The target is a DUF1795 domain-containing protein from Scalindua.

Target sequence: MKGKTWIITFYLILTFNGCQSIQIVNNEYSDLQGFYRVTIPGESWEKVKINNEGLAMRNKENNANFAIISHPTGTSKATLDTLYKQLFIGIKERNILKKQYVYINNQRVLHIVLEGELDNLKLRISAYIIKTKDLIYDIVYWSSPDKFDISLDDFERVIKSFKFIGEQRSEV

Starting nanobody, numbered sequentially along its chain: QVQLQESGGGLVQAGGSLRLSCAASGSISNFYKSGWYRQAPGKQREFVAISFFGILNYAGSVKGRFTISRDNAKNTVYLQMNSLEPEDTAVYYCNVAPYGGEYWGQGTQVTVSA

The two are predicted to dock like this:
Amino acid sequence: MKGKTWIITFYLILTFNGCQSIQIVNNEYSDLQGFYRVTIPGESWEKVKINNEGLAMRNKENNANFAIISHPTGTSKATLDTLYKQLFIGIKERNILKKQYVYINNQRVLHIVLEGELDNLKLRISAYIIKTKDLIYDIVYWSSPDKFDISLDDFERVIKSFKFIGEQRSEV
Amino acid sequence: QVQLQESGGGLVQAGGSLRLSCAASGSISNFYKSGWYRQAPGKQREFVAISFFGILNYAGSVKGRFTISRDNAKNTVYLQMNSLEPEDTAVYYCNVAPYGGEYWGQGTQVTVSA
């Protein structure tokens, strides 16, 4: 039990109330329901309150965004390829810019970069999709296309810092 | 496979408030997108409020007056509408996108009288 875990996060509110994820010193974010931790970027980024488990952040200077959302795998047999298509079904006029498989913590991960439209908003999106036995992770960065590269390195550092907490079993 | 049931519309005087609800027949914990749209008579449907991975966007005409939210335990998406104006009169539609689908409600009428 780390009582000092709360020092950077102002209000230590009720760590368990409303299924809140724990916030950690040195810009480390731990998600005890998603079983992962990451290092989050610094001062231009602010955490956004969301209604479900996970992390969402917005860059105040250029309005780039990222989120890490997890949800149960259940009995799903969907491939990573199927999962990304399901994730972005609401993005119209999709144009795939990059699609590759990479490894994060010995877990096979789909990395996809695409451009499309969400209700007349032109977006460029970089997503990492992970499927384990227990959870599917959607790790998504997005912005307007003209601002996409400004904070992309910040997001890539979040990806590089991603660590599973506890025992995880990979799905192929 | 997801069914949406909207409620909370009705007649209200200008300056008033309404809260629209959109109850889903299944879990919404994995909805990456939820939103409210509206269509006034003779006009095209327009977006009102969108949550995309938890990040909120509002149409300029409603920003500061309307708030989208959701309650995963009740599988419900909400639109809180404050400081209503006659120009907000429309049929309001709920839209959600869980994995594997995109679903629309049937709409609920909001009428704002002067």

All structures and binding effects here come from computation, and none is measured.

The first step pairs F53->W with G54->L in the binder's CDR2, making for a much weaker predicted binder than the starting design, our initial reference. F53 rests against the target's hydrophobic I69, L87, V140 and W142, while G54 only grazes target V48, K49 and I50. The variant cannot be placed reliably on the target. Both substitutions add bulk, and either could cause crowding.

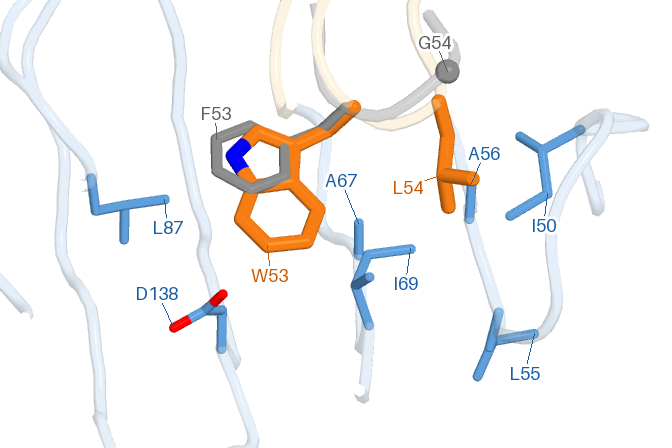
F53->W and G54->L laid onto the reference pose, with old side chains gray, new ones orange and target residues, including I50, I69 and L87, blue. In every panel, a dashed line is a polar contact in that particular model; the discussion ignores those that don't recur across predictions.

G54->S alone likely disfavors complex formation, and strongly. The glycine has little contact to lose, yet even this small side chain leaves no dependable binding mode. Perhaps space is tight here, or the loop needs a backbone conformation that glycine adopts most easily.

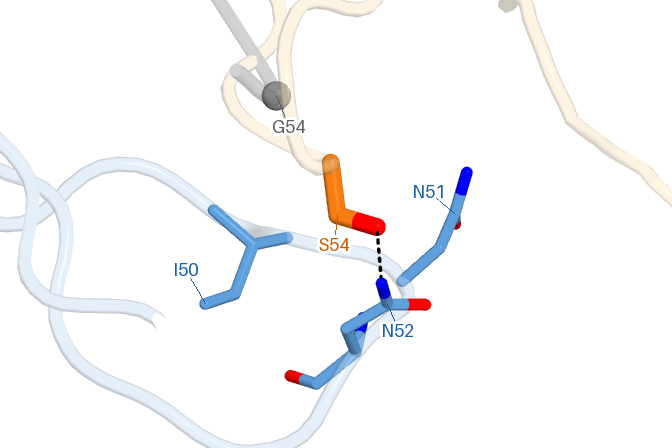
G54->S beside target I50, N51 and N52.

The variant with I50->S and F53->V is set against the reference, and its predicted binding is far inferior. The binder's I50, in CDR2, lies against target D119, and F53 covers the hydrophobic patch. Both replacements remove nonpolar surface, which may explain why no convincing complex emerges, though their effects cannot be separated.

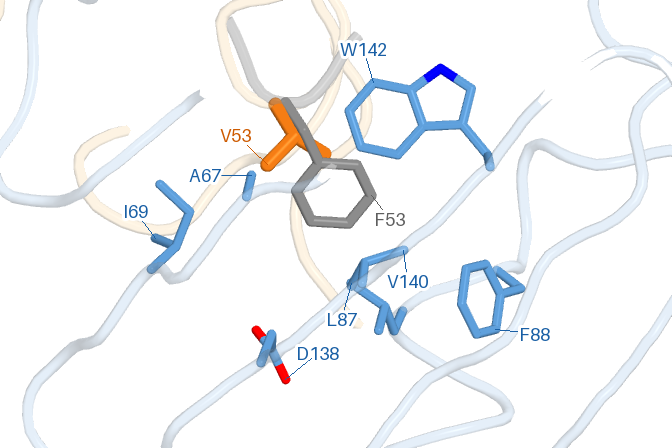
F53->V laid onto the reference pose, near target I69, L87, V140 and W142.

With F52->M and G54->N, the binder is expected to lose much of its affinity. In the reference, F52 of CDR2 nestles against target I91, L118 and W142, whereas the variant's placement is uncertain. Methionine is hydrophobic but lacks a rigid ring. Since replacing G54 is already damaging by itself, however, this step says little about position 52.

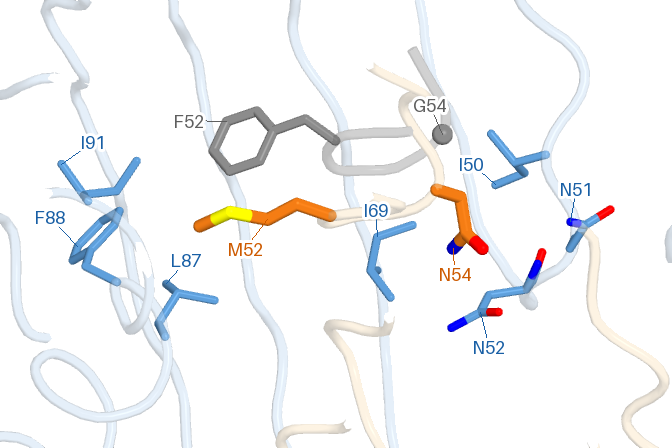
F52->M and G54->N, with target I50, N51, N52, L87 and I91.

Next, Y32->G in CDR1 and G100->I in CDR3 are evaluated together, and the computed call is strongly unfavorable. The binder's Y32 leans on target L87 and hydrogen-bonds to its backbone, while G100 just brushes target Q86. Glycine gives up both ring and hydroxyl, and isoleucine may stiffen CDR3. Either could account for the lack of a well-defined complex.

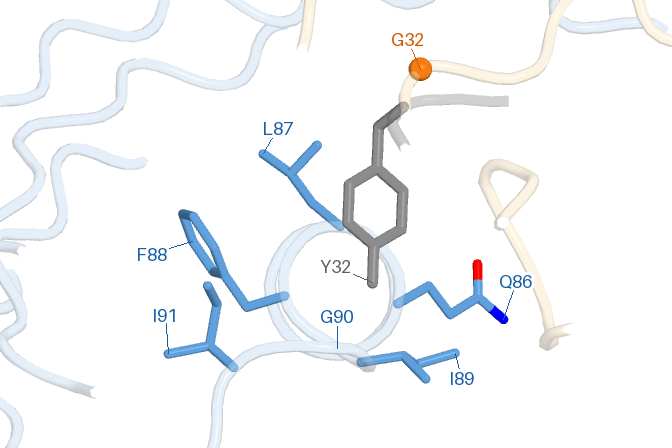
Y32->G beside target Q86, L87 and F88.

Combining S29->Y with I55->Y makes for a much poorer predicted binder. S29, in CDR1, forms a backbone hydrogen bond with target N52, and I55, in CDR2, fits against target V48, N65 and W142. The tyrosines may be too large for these sites, but without a trustworthy structure neither can be singled out.

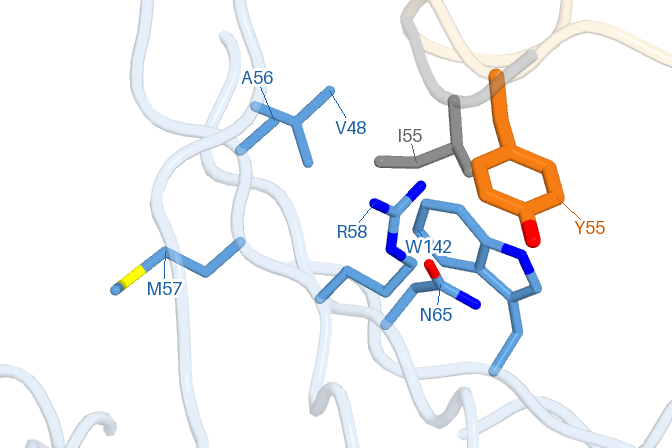
I55->Y among target V48, A56, N65 and W142.

F53->T likely disfavors complex formation by a wide margin. This step isolates the binder's position 53, and no reliable binding mode survives. Threonine is short and partly polar, so it presumably cannot cover target I69, L87, V140 and W142 as the phenyl ring does.

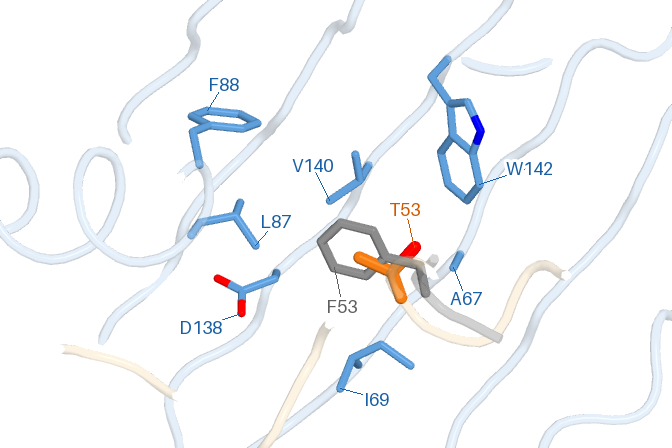
F53->T facing target I69, L87, V140 and W142.

When the F52->L variant is compared with the reference, its modelled binding is inferior. The drop is smaller than in the preceding steps, although the complex is again uncertain. Leucine keeps the binder's position 52 nonpolar, so the result suggests that target I91, L118 and W142 prefer the broad, flat face of phenylalanine.

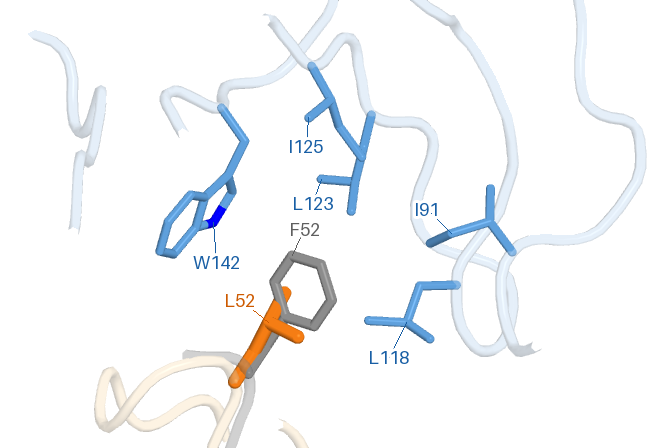
F52->L near target I91, L118 and W142.

The binder carrying F52->S and I55->W is predicted to suffer a large loss of affinity. Both original residues touch target W142. Serine strips away one hydrophobic contact surface while tryptophan greatly enlarges the other, and no credible complex results. Either substitution could be responsible.

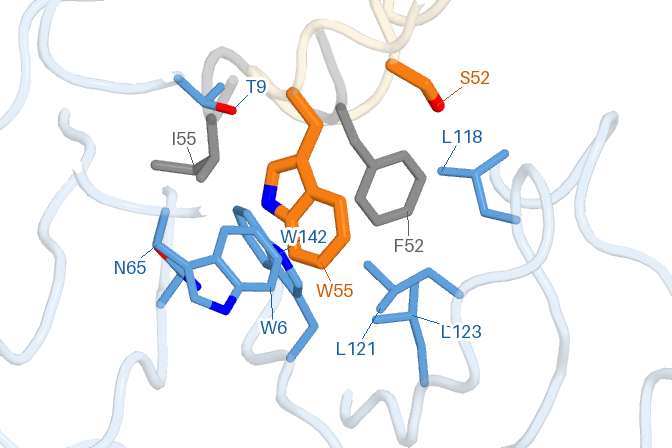
F52->S and I55->W around target N65, L118 and W142.

N30->T in CDR1 and L56->I in CDR2 are assessed together, and the predicted effect is favorable. Neither original residue makes a steady contact. Now T30 grazes target H71, I56 forms a backbone hydrogen bond with target R58, and the binder's I55 gains packing against target A56. Both new side chains are beta-branched and may settle the backbone into a better fit, though the credit cannot be divided. This variant becomes the reference, and both substitutions carry forward.

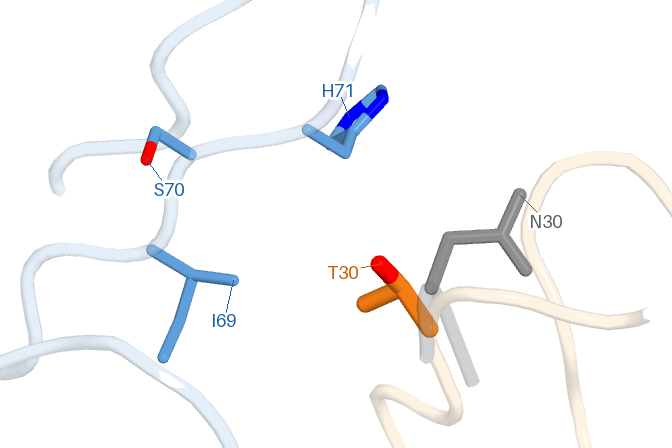
N30->T beside target I69, S70 and H71.

G101->D in CDR3 makes for a weaker predicted binder than the new reference. The glycine lightly touches target I89, whereas the aspartate finds no lasting partner. So small a contact change hardly explains the result, and lost loop flexibility may contribute.

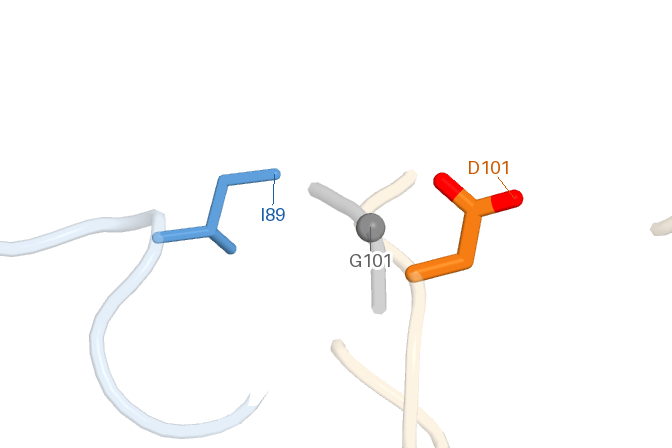
G101->D near target I89.

G101->M likely disfavors complex formation. Methionine merely grazes target I89, as glycine does, and the backbone hydrogen bond between binder I56 and target R58 disappears. With charged and nonpolar replacements both faring worse, glycine's backbone freedom seems to be what matters, and G101 stays.

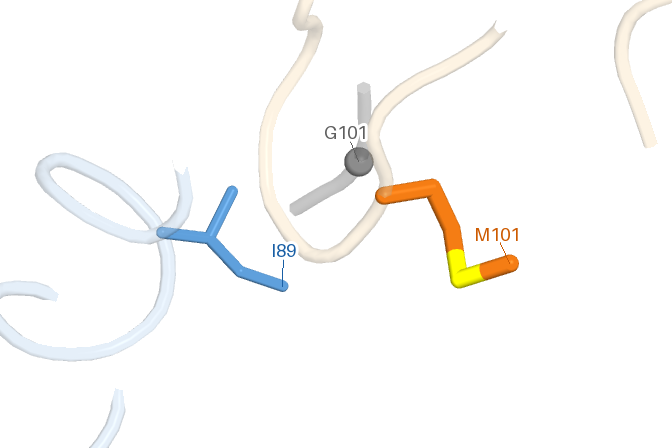
G101->M near target I89.

The variant with F53->I and E102->W is set against the reference, and its computed binding is far inferior. In this reference, binder F53 contacts target L87, V140 and W142. E102 of CDR3, which forms a salt bridge with target K92 in the starting design, now only skims target I89 and G90. The variant has no well-defined placement. Losing the phenyl ring is a plausible cause, given F53->T, but the added tryptophan may contribute.

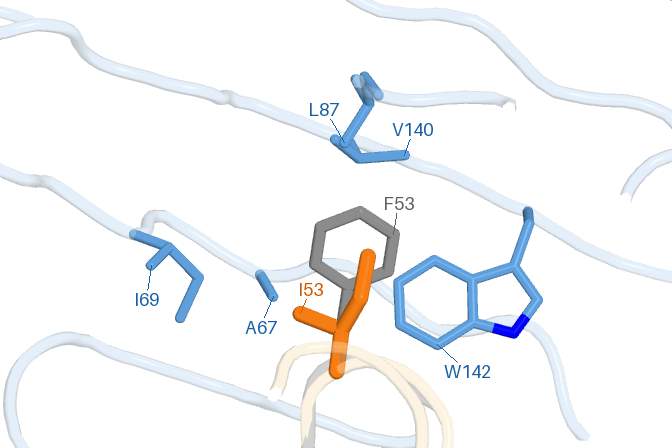
F53->I facing target L87, V140 and W142.

The Y99->R variant, altered in CDR3, is predicted to gain affinity. The tyrosine lies against target H71, L83, Q86 and L87 and hydrogen-bonds to the L83 backbone. Arginine gives up H71 but keeps the rest, and adds a salt bridge with target D138. Its long aliphatic stem apparently preserves the packing while its charged tip pairs with the carboxylate. Elsewhere, binder F53 gains contact with target F88, and binder Y32 loses a hydrogen bond to the backbone of target G90. R99 joins T30 and I56 in the new reference.

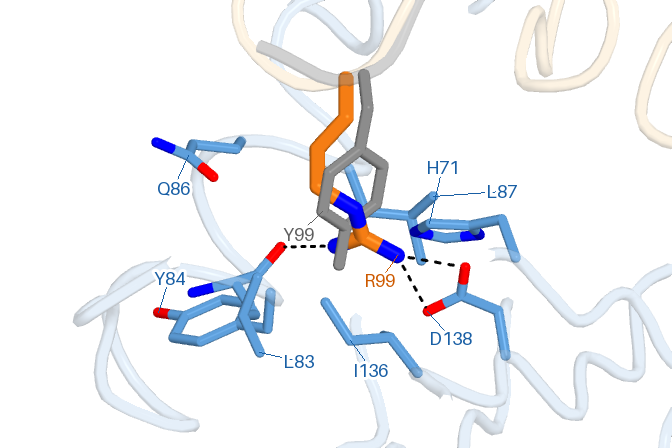
Y99->R among target H71, L83, Q86, L87 and D138.

G100->Y is evaluated on this background, and the computed call is unfavorable. The glycine forms a backbone-to-backbone hydrogen bond with target Q86. Tyrosine trades it for packing against target H71, L83 and Q86, and binder R99 also packs against target D138. However, binder F53 loses target F88, and both I56 and N57 of the binder lose their hydrogen bonds to target R58. The added bulk seems to shift the binder, buying local contacts at the expense of CDR2, so G100 is retained.

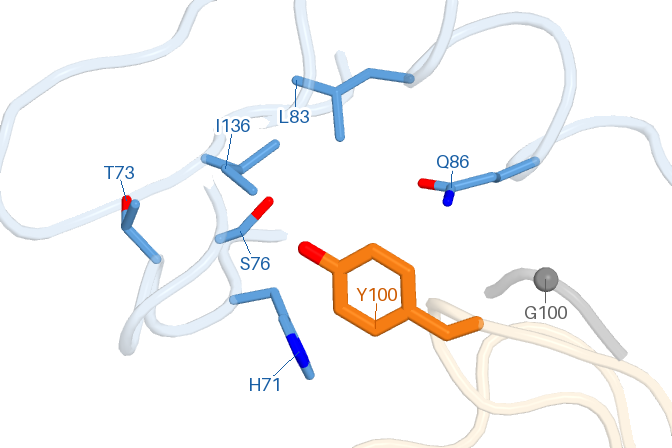
G100->Y beside target H71, L83 and Q86.

The best design overall carries N30->T, L56->I and Y99->R. Its predicted binding is far better than that of the start, and its modelled interface is moderately confident.

Final sequence: QVQLQESGGGLVQAGGSLRLSCAASGSISTFYKSGWYRQAPGKQREFVAISFFGIINYAGSVKGRFTISRDNAKNTVYLQMNSLEPEDTAVYYCNVAPRGGEYWGQGTQVTVSA

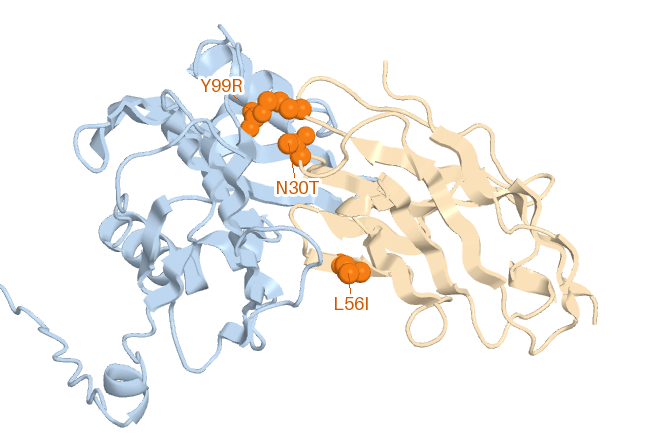
The whole final complex, with the target pale blue, the binder pale orange and the side chains that differ from the start as orange spheres.

For this target, the predictions favor a hydrophobic CDR2 core with phenylalanines at binder positions 52 and 53. F52 meets target I91, L118 and W142, and F53 meets target L87, F88, V140 and W142. Beside them, binder I55 fits against target V48, A56, N65 and W142. Aromatic replacements at 55 fare badly, though they are tried only alongside other substitutions.

Around that core, the predictions favor polar partners, notably an arginine at binder position 99 that packs along the target's L83, Q86 and L87 and pairs with D138. The binder's Y32 hydrogen-bonds to target H71 and D138, its K33 and framework Y37 engage target D119, and its I56 backbone and N57 hold target R58. The beta-branched T30 and I56 are favored as a pair.

The predictions argue against giving up either phenylalanine, and against adding side chains at binder G54, G100 or G101. These glycines offer little contact surface, but they appear to give the loops the room and flexibility to keep the other contacts in place.